Biochemist: The target is an HTH araC/xylS-type domain-containing protein: MPNKHTFPLEGRGETISREALVQAALNEITSNYREACLTNVARAYGVSLAYVSECVHAETGKTYKELLQKHRIETAARLLRRSDMNIQQIITQVGYENTSYFYRLFHARYGLSPREYRQRRAGQSAARPQS

The starting nanobody is: QVQLQESGGGLVQPGGSLRLSCAASGFTISIFAMSWVRQAPEKGLEWVSTISSDGSQIYYKDSVKGRFTVSRDNAKNTLYLQMNSLKPEDAAQYYCARSYFIPIPDDLDTFDLRGQGTQVTVSS

Modelled complex:
């Protein structure tokens, strides 16, 4: 029987810690951002959607929706710098169907349209991926 | 309650070395990518280095590559920057920062938490 005073972090292999659950949610975003949803995480670990949502917010300070949106928009910016994909291909690739909504989010984040962003930042992306 | 606290800055001569530390409190760094950024007088923030949450991906600004080494100790909740062969252009306030994902350099909105910084001065 697990000891109740070691409830969240000592249950290695029996219960998922809050930290591990949040890492799983972040991994769902990075590995599957196009179709990511918190329900996938909740189902995979046998916890309620409300619990996972609360853990993400408590541990990161952001909602899952905000984190997914952040990652999708940042990924779009990366594709704009590193590829020849047209803007509609990028929008679809990062998981958006509504072009106007994407443009509003992108402009809210970067202060530029996707086209302007690509033109302004194309040279800088070429140096960045190396470690 | 959530904080990043940098330390280890100081005055060195050109060619000298410093080791910066960044202690996190109120959260665990294990779920975040961690970065060093710096700000010289009259300049905006400049990205220096990033290390992924598990340490498997490490990136450096070209001008510091080979001279700086970023590392993390998730068990001690601490990020480090070993700076060797320091140059006058490295003088700046150095901040550690967290991000949920690998950041886009030159995009300050990538970071959601930054410390107060530690001053590195390189005198000629």

The structures, and every verdict on whether binding rises, falls or holds, are computed rather than measured.

The first round is Phe101→Leu in the binder's CDR3, numbering sequentially along each chain. Phe101 rests against the target's Leu26, Ile29, Thr30 and His71. Would this mutation hurt the binder's grip?

Structural biologist: Yes, it is predicted to weaken binding greatly, so the start remains our baseline. No reliable binding arrangement emerges. Leucine is still hydrophobic, but probably cannot cover this helical surface as the broad ring does.

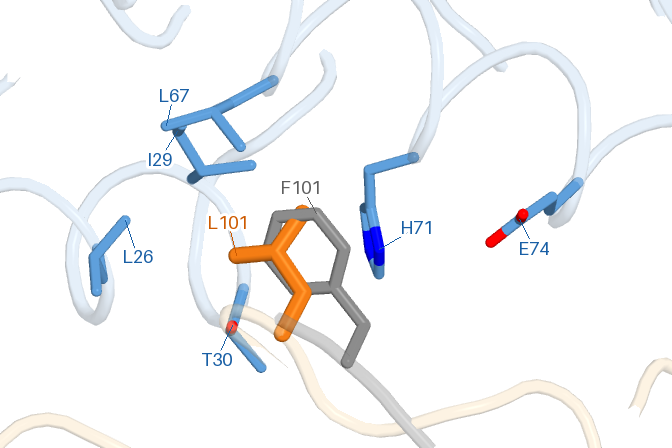
Phe101→Leu, with the old side chain gray, the new one orange, and target residues including Leu26, Ile29 and His71 blue. The close-ups each come from a single predicted structure, whose polar contacts are dashed; only those that persist from model to model count as bonds in the text.

Biochemist: In CDR1, Ile31 contacts the target's Glu19, Val22, Gln23 and Thr60. Is weaker binding expected from Ile31→Gln?

Structural biologist: Yes, far weaker binding is predicted, and Ile31 stays. The variant cannot be placed with confidence. A polar amide likely suits Val22 and the neighboring side-chain carbons less well than isoleucine.

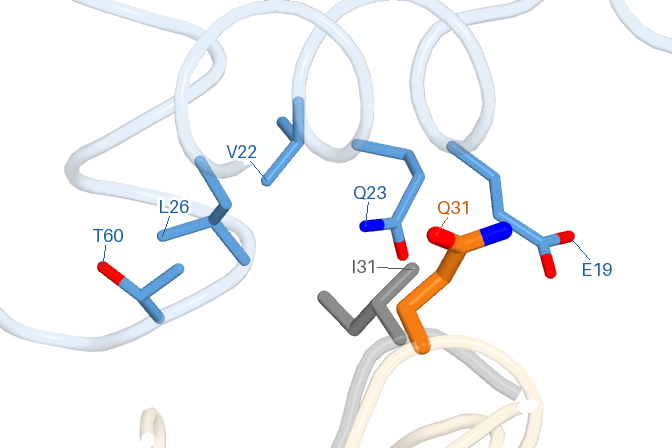
Ile31→Gln overlaid on the baseline pose, beside target Glu19, Val22, Gln23 and Thr60.

Biochemist: Phe101→Asp replaces the ring lying against target Leu26 and Ile29. Is that beneficial, detrimental or neutral?

Structural biologist: Strongly detrimental in the prediction, so it is dropped. No dependable complex forms, plausibly because aspartate both removes the ring and brings a charge to a largely nonpolar patch.

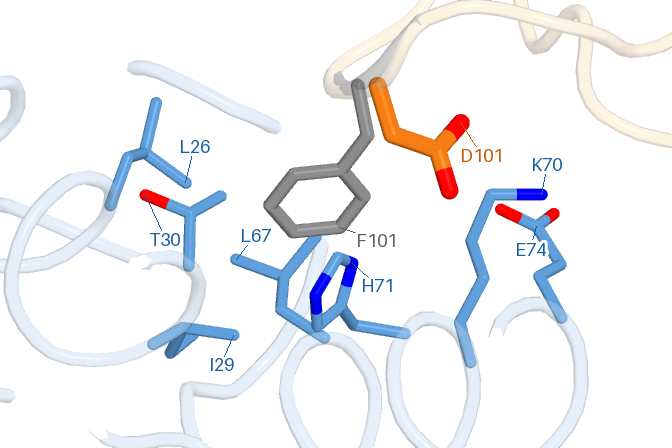
Phe101→Asp overlaid on the baseline pose, near target Leu26, Ile29, Thr30 and His71.

Biochemist: Ile31→Gly changes the binder residue beside target Val22 and Thr60. Which way does predicted affinity shift?

Structural biologist: Downward; predicted affinity drops steeply, and the baseline stands. The binder's placement is uncertain. Glycine offers no side chain for packing and may also make CDR1 floppier.

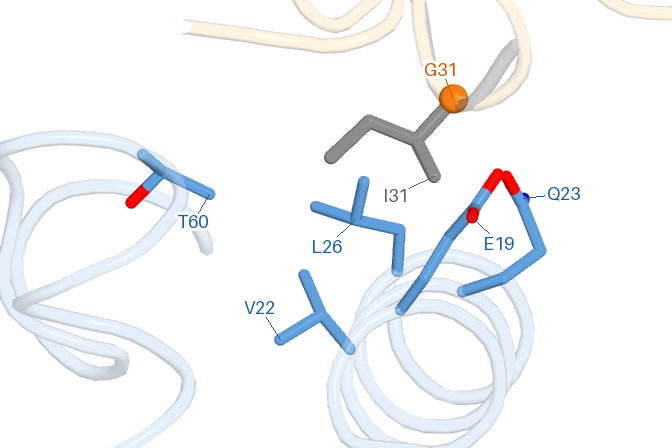
Ile31→Gly overlaid on the baseline pose, beside target Glu19, Val22 and Thr60.

Biochemist: Ile104→Glu and Asp106→Gly come together in CDR3. Ile104 grazes the target's Glu74, Arg78 and Arg81, and Asp106 grazes its Arg121. What happens to the interaction?

Structural biologist: It is predicted to tighten, and both mutations enter the baseline. The binder repositions, with Glu104 lying against target Arg78 and forming salt bridges to Arg78 and Arg82. Gly106 has no persistent contact. Charge pairing is a likely explanation, though glycine's flexibility could contribute, and the two are not separated.

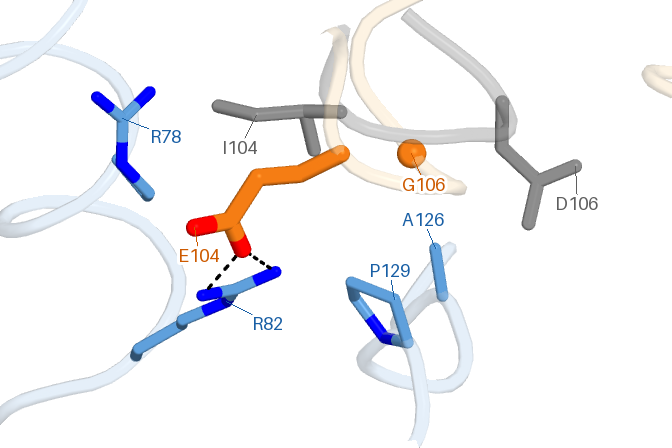
Ile104→Glu and Asp106→Gly near target Arg78 and Arg82, with the old binder overlaid on the new pose.

Biochemist: On this baseline, Phe101→Asp again replaces the ring contacting target Leu26, Ile29, Thr30 and His71. Suppose I predict that it binds better. Do you agree?

Structural biologist: I disagree; it is modelled as much worse, with no trustworthy pose, and is discarded. The added salt bridges apparently cannot make up for losing the ring.

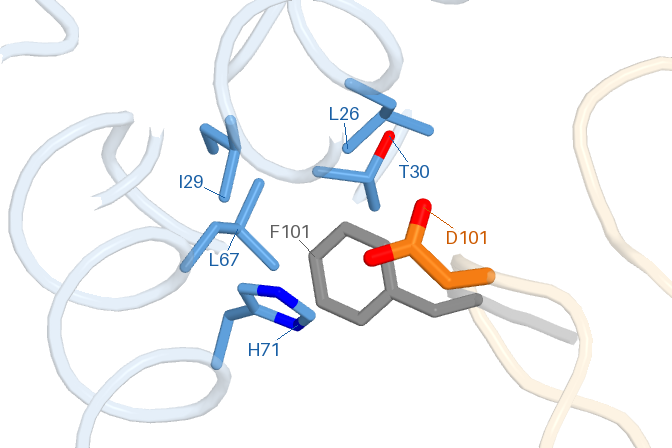
Phe101→Asp overlaid on the baseline pose, among target Leu26, Ile29, Leu67 and His71.

Biochemist: Next are Tyr100→His and Asp109→Asn in CDR3. Tyr100 hydrogen-bonds to the backbone of target Thr60 and nestles against Thr60, Lys62, Leu67 and Lys70. Asp109 has a backbone hydrogen bond to target Arg109 and a salt bridge to Arg121. Would the pair hurt the grip?

Structural biologist: Yes, predicted binding weakens sharply, and neither is kept. The complex is too uncertain to read contacts from. The smaller ring, the lost charge or both could be responsible.

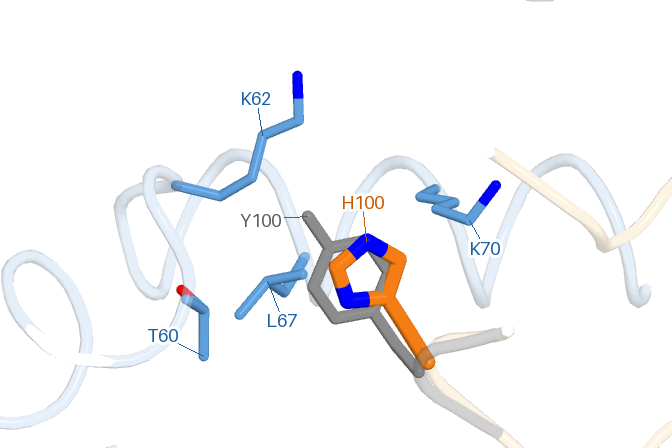
Tyr100→His overlaid on the baseline pose, beside target Thr60, Lys62, Leu67 and Lys70.

Biochemist: Take Tyr100→His alone, at that same contact with target Thr60 and its neighbors. Would it be expected to bind less well?

Structural biologist: Yes, much weaker binding is expected, so Tyr100 stays. Again no convincing pose appears, showing that this mutation suffices for the loss. Histidine is probably too short to reproduce tyrosine's hydrogen bond and packing.

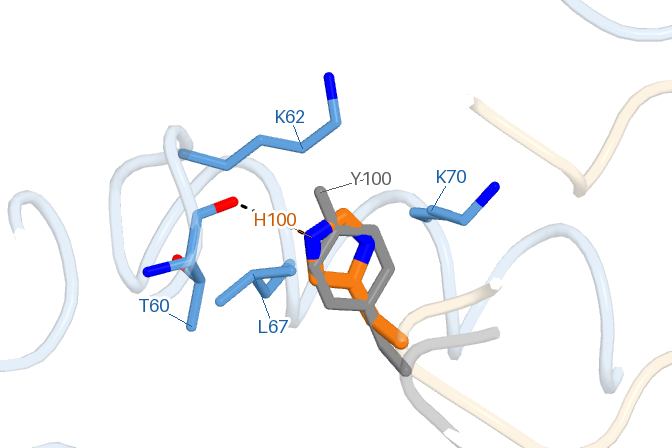
Tyr100→His with target Thr60, Lys62, Leu67 and Lys70.

Biochemist: Ile102→Leu alters a CDR3 residue with no lasting target contact. Which label fits: beneficial, detrimental or neutral?

Structural biologist: Beneficial, as computed, and Leu102 joins the baseline. It makes no lasting contact either, and the binder's Thr110 loses hydrogen bonds to target Lys70 and Glu74. The contacts don't explain the gain; an effect on loop shape is possible.

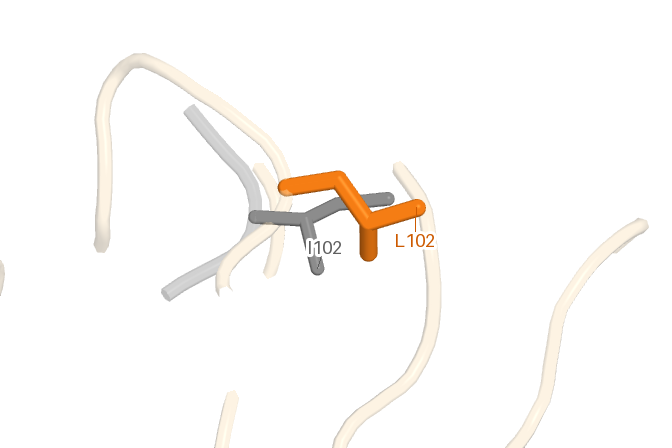
Ile102→Leu, with no target residue near enough to draw.

Biochemist: Thr28→Tyr in CDR1 is paired with Phe101→Leu. Thr28 brushes the target's Glu19 and Glu59, while Phe101 meets its Leu26, Ile29, Thr30, Leu67 and His71. Where does computed affinity go?

Structural biologist: Far downward in the prediction, so both are dropped. There is no reliable pose to inspect. Leucine at 101 is damaging even alone and is the likely cause, which leaves the effect of Tyr28 unknown.

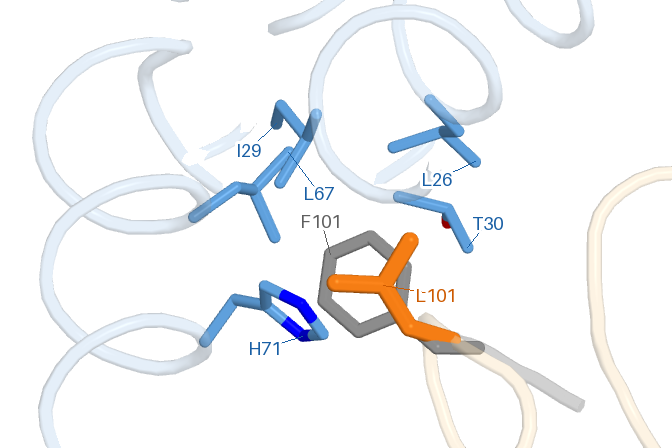
Phe101→Leu with target Leu26, Ile29, Thr30, Leu67 and His71.

Biochemist: Tyr100→Arg and Phe101→Trp replace the binder's rings beside target Thr60 and Leu26, respectively. What do they do to the interaction?

Structural biologist: They loosen the modelled interaction severely, and the baseline is unchanged. No clear binding geometry emerges. Arginine may be repelled by target Lys62 and Lys70, and tryptophan may be too bulky, but neither can be blamed individually.

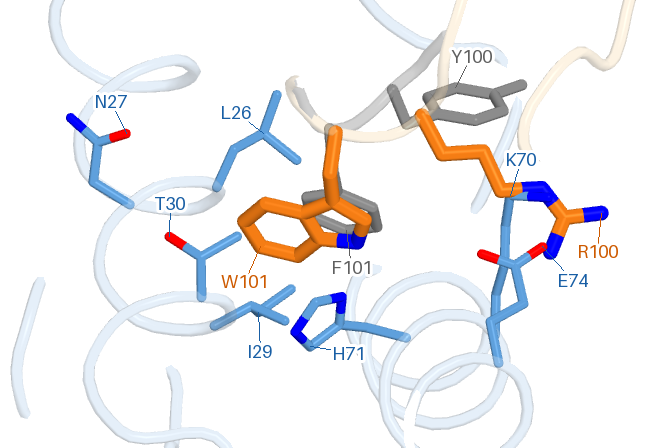
Tyr100→Arg and Phe101→Trp overlaid on the baseline pose, near target Leu26, Ile29, Lys70 and His71.

Biochemist: Gln57 in CDR2 has no regular partner on the target. Agree or disagree: Gln57→Ile is expected to make a better binder?

Structural biologist: Disagree; predicted binding is about equal, and Gln57 stays. Isoleucine finds no partner either, which probably explains the indifference.

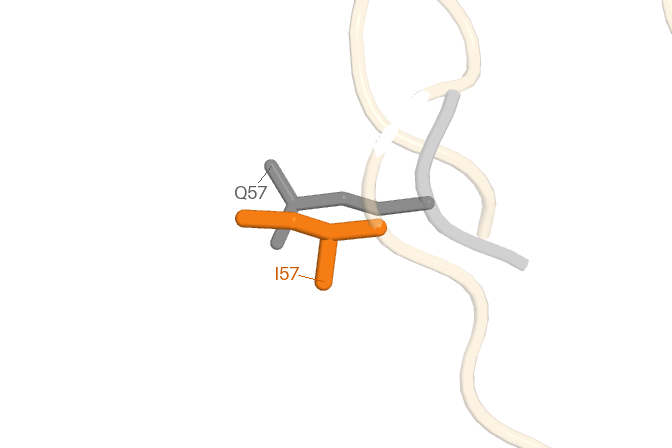
Gln57→Ile, with no target residue within drawing range.

Biochemist: Ser30 in CDR1 lightly contacts the target's Glu19 and Gln23. Would Ser30→Asp hurt the grip?

Structural biologist: Yes, a large loss is predicted, so serine is retained. Aspartate puts its negative charge close to target Glu19, suggesting repulsion. Even a light contact can restrict which charge fits.

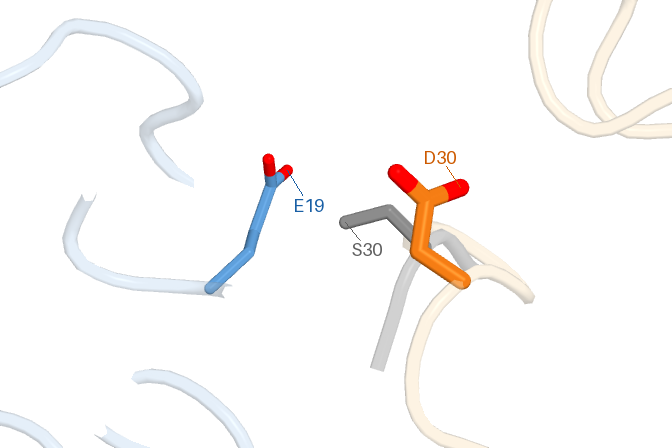
Ser30→Asp beside target Glu19.

Biochemist: Now come Ser53→Thr in CDR2 and Gly106→Arg in CDR3. Ser53 hydrogen-bonds to target Gln23, and Gly106 has no stable contact. Is this variant expected to bind less well than the baseline?

Structural biologist: Yes, weaker binding is predicted, and neither mutation carries forward. Thr53 only skims target Gln23 and Arg106 finds no stable partner, although the binder's Asp109 gains a salt bridge to target Arg109. The lost hydrogen bond may matter, as may lost flexibility at 106.

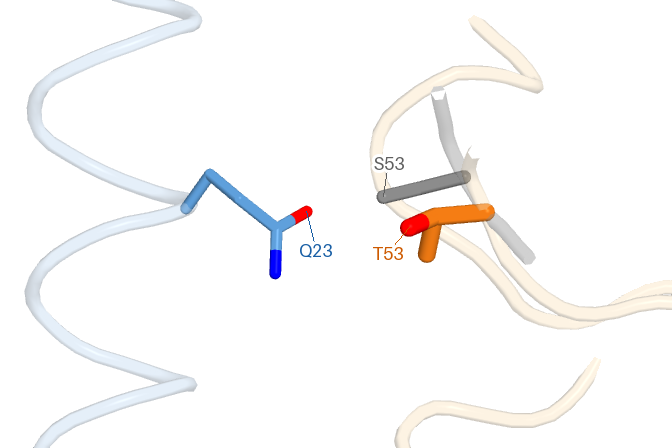
Ser53→Thr beside target Gln23.

Biochemist: Consider Leu102→Ala with Glu104→Ile. The binder's Leu102 lacks a consistent contact, while Glu104 leans on target Arg78 and forms a salt bridge with Arg82. Beneficial, detrimental or neutral?

Structural biologist: Highly detrimental by prediction, so the baseline holds. The binder shifts; Ile104 still meets target Arg78 but cannot form the salt bridge, and Ala102 has no consistent contact. Lost charge pairing and altered loop support could both contribute.

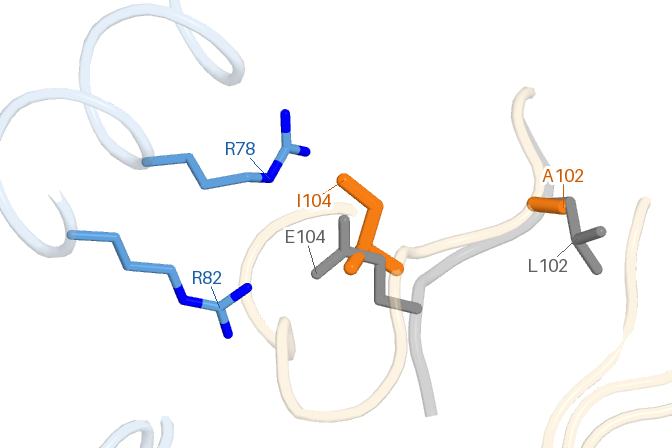
Leu102→Ala and Glu104→Ile with target Arg78 and Arg82.

Biochemist: Glu104→Ile and Gly106→Asp restore two starting residues, replacing the glutamate at target Arg78 and Arg82 and a glycine without a steady partner. In which direction does modelled affinity move?

Structural biologist: Downward; computed affinity falls, and the pair is set aside. In a shifted pose, Ile104 rests on target Arg78, while Asp106 gains a salt bridge and a backbone hydrogen bond to target Arg81. These apparently don't compensate for giving up the Arg82 salt bridge and the glycine together.

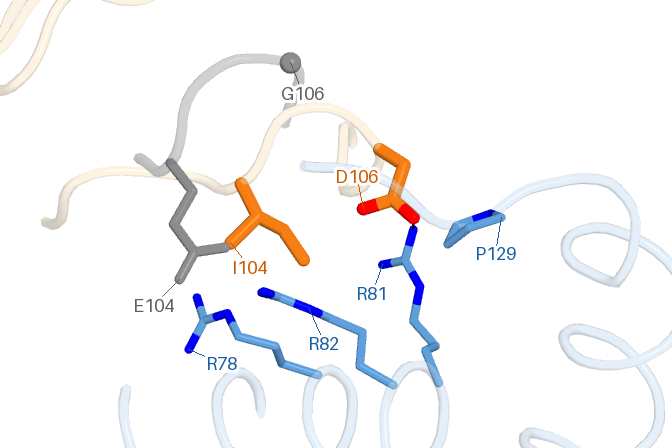
Glu104→Ile and Gly106→Asp with target Arg78, Arg81 and Arg82.

Biochemist: Ile29 in CDR1 makes no sustained contact with the target. What does Ile29→Leu do to the interaction?

Structural biologist: It tightens the predicted interaction and becomes part of the baseline. Leu29 has no sustained contact itself, but its neighbor Thr28 gains a hydrogen bond to target Glu59. Leucine may help indirectly by adjusting how CDR1 sits.

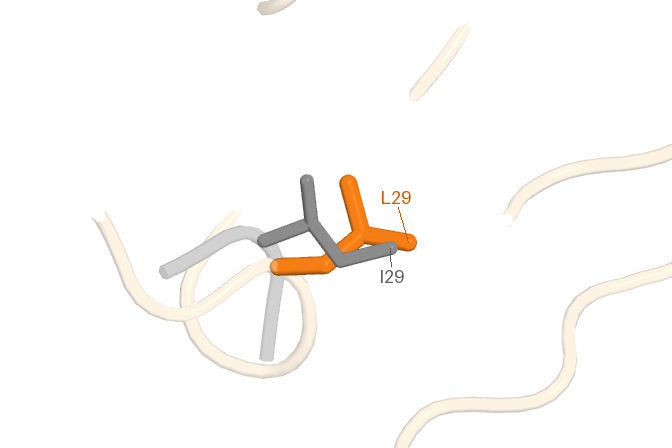
Ile29→Leu, with no target residue close enough to show.

Biochemist: Which design comes out best overall?

Structural biologist: The one carrying Ile29→Leu, Ile102→Leu, Ile104→Glu and Asp106→Gly: QVQLQESGGGLVQPGGSLRLSCAASGFTLSIFAMSWVRQAPEKGLEWVSTISSDGSQIYYKDSVKGRFTVSRDNAKNTLYLQMNSLKPEDAAQYYCARSYFLPEPGDLDTFDLRGQGTQVTVSS

It is predicted to bind far better than the start, with moderate confidence in the modelled interface.

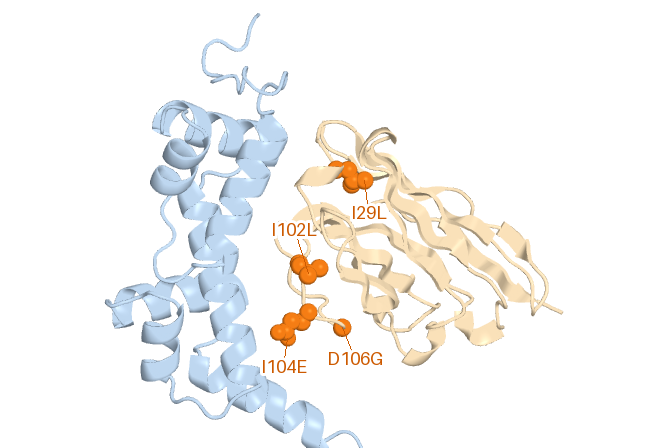
The whole final complex, with the target pale blue, the binder pale orange, and side chains that differ from the start as orange spheres.

Biochemist: So what does this target want from a binder?

Structural biologist: The predictions favor three packing residues against this mostly helical site. Tyr100 supplies a ring and a hydrogen bond to the backbone of target Thr60. Phe101 covers the target patch around Leu26, Ile29 and Leu67, and Ile31 brings a branched hydrophobic side chain to target Val22 and Glu19.

They also favor glutamate at binder position 104, facing target Arg78 and Arg82, together with glycine at 106. Leucines at binder positions 29 and 102 appear to help indirectly, while 57 accepts either glutamine or isoleucine.

In the binder, they argue against histidine at 100, leucine or aspartate at 101, the Arg100 and Trp101 combination, glutamine or glycine at 31, and a negative charge at 30 beside target Glu19.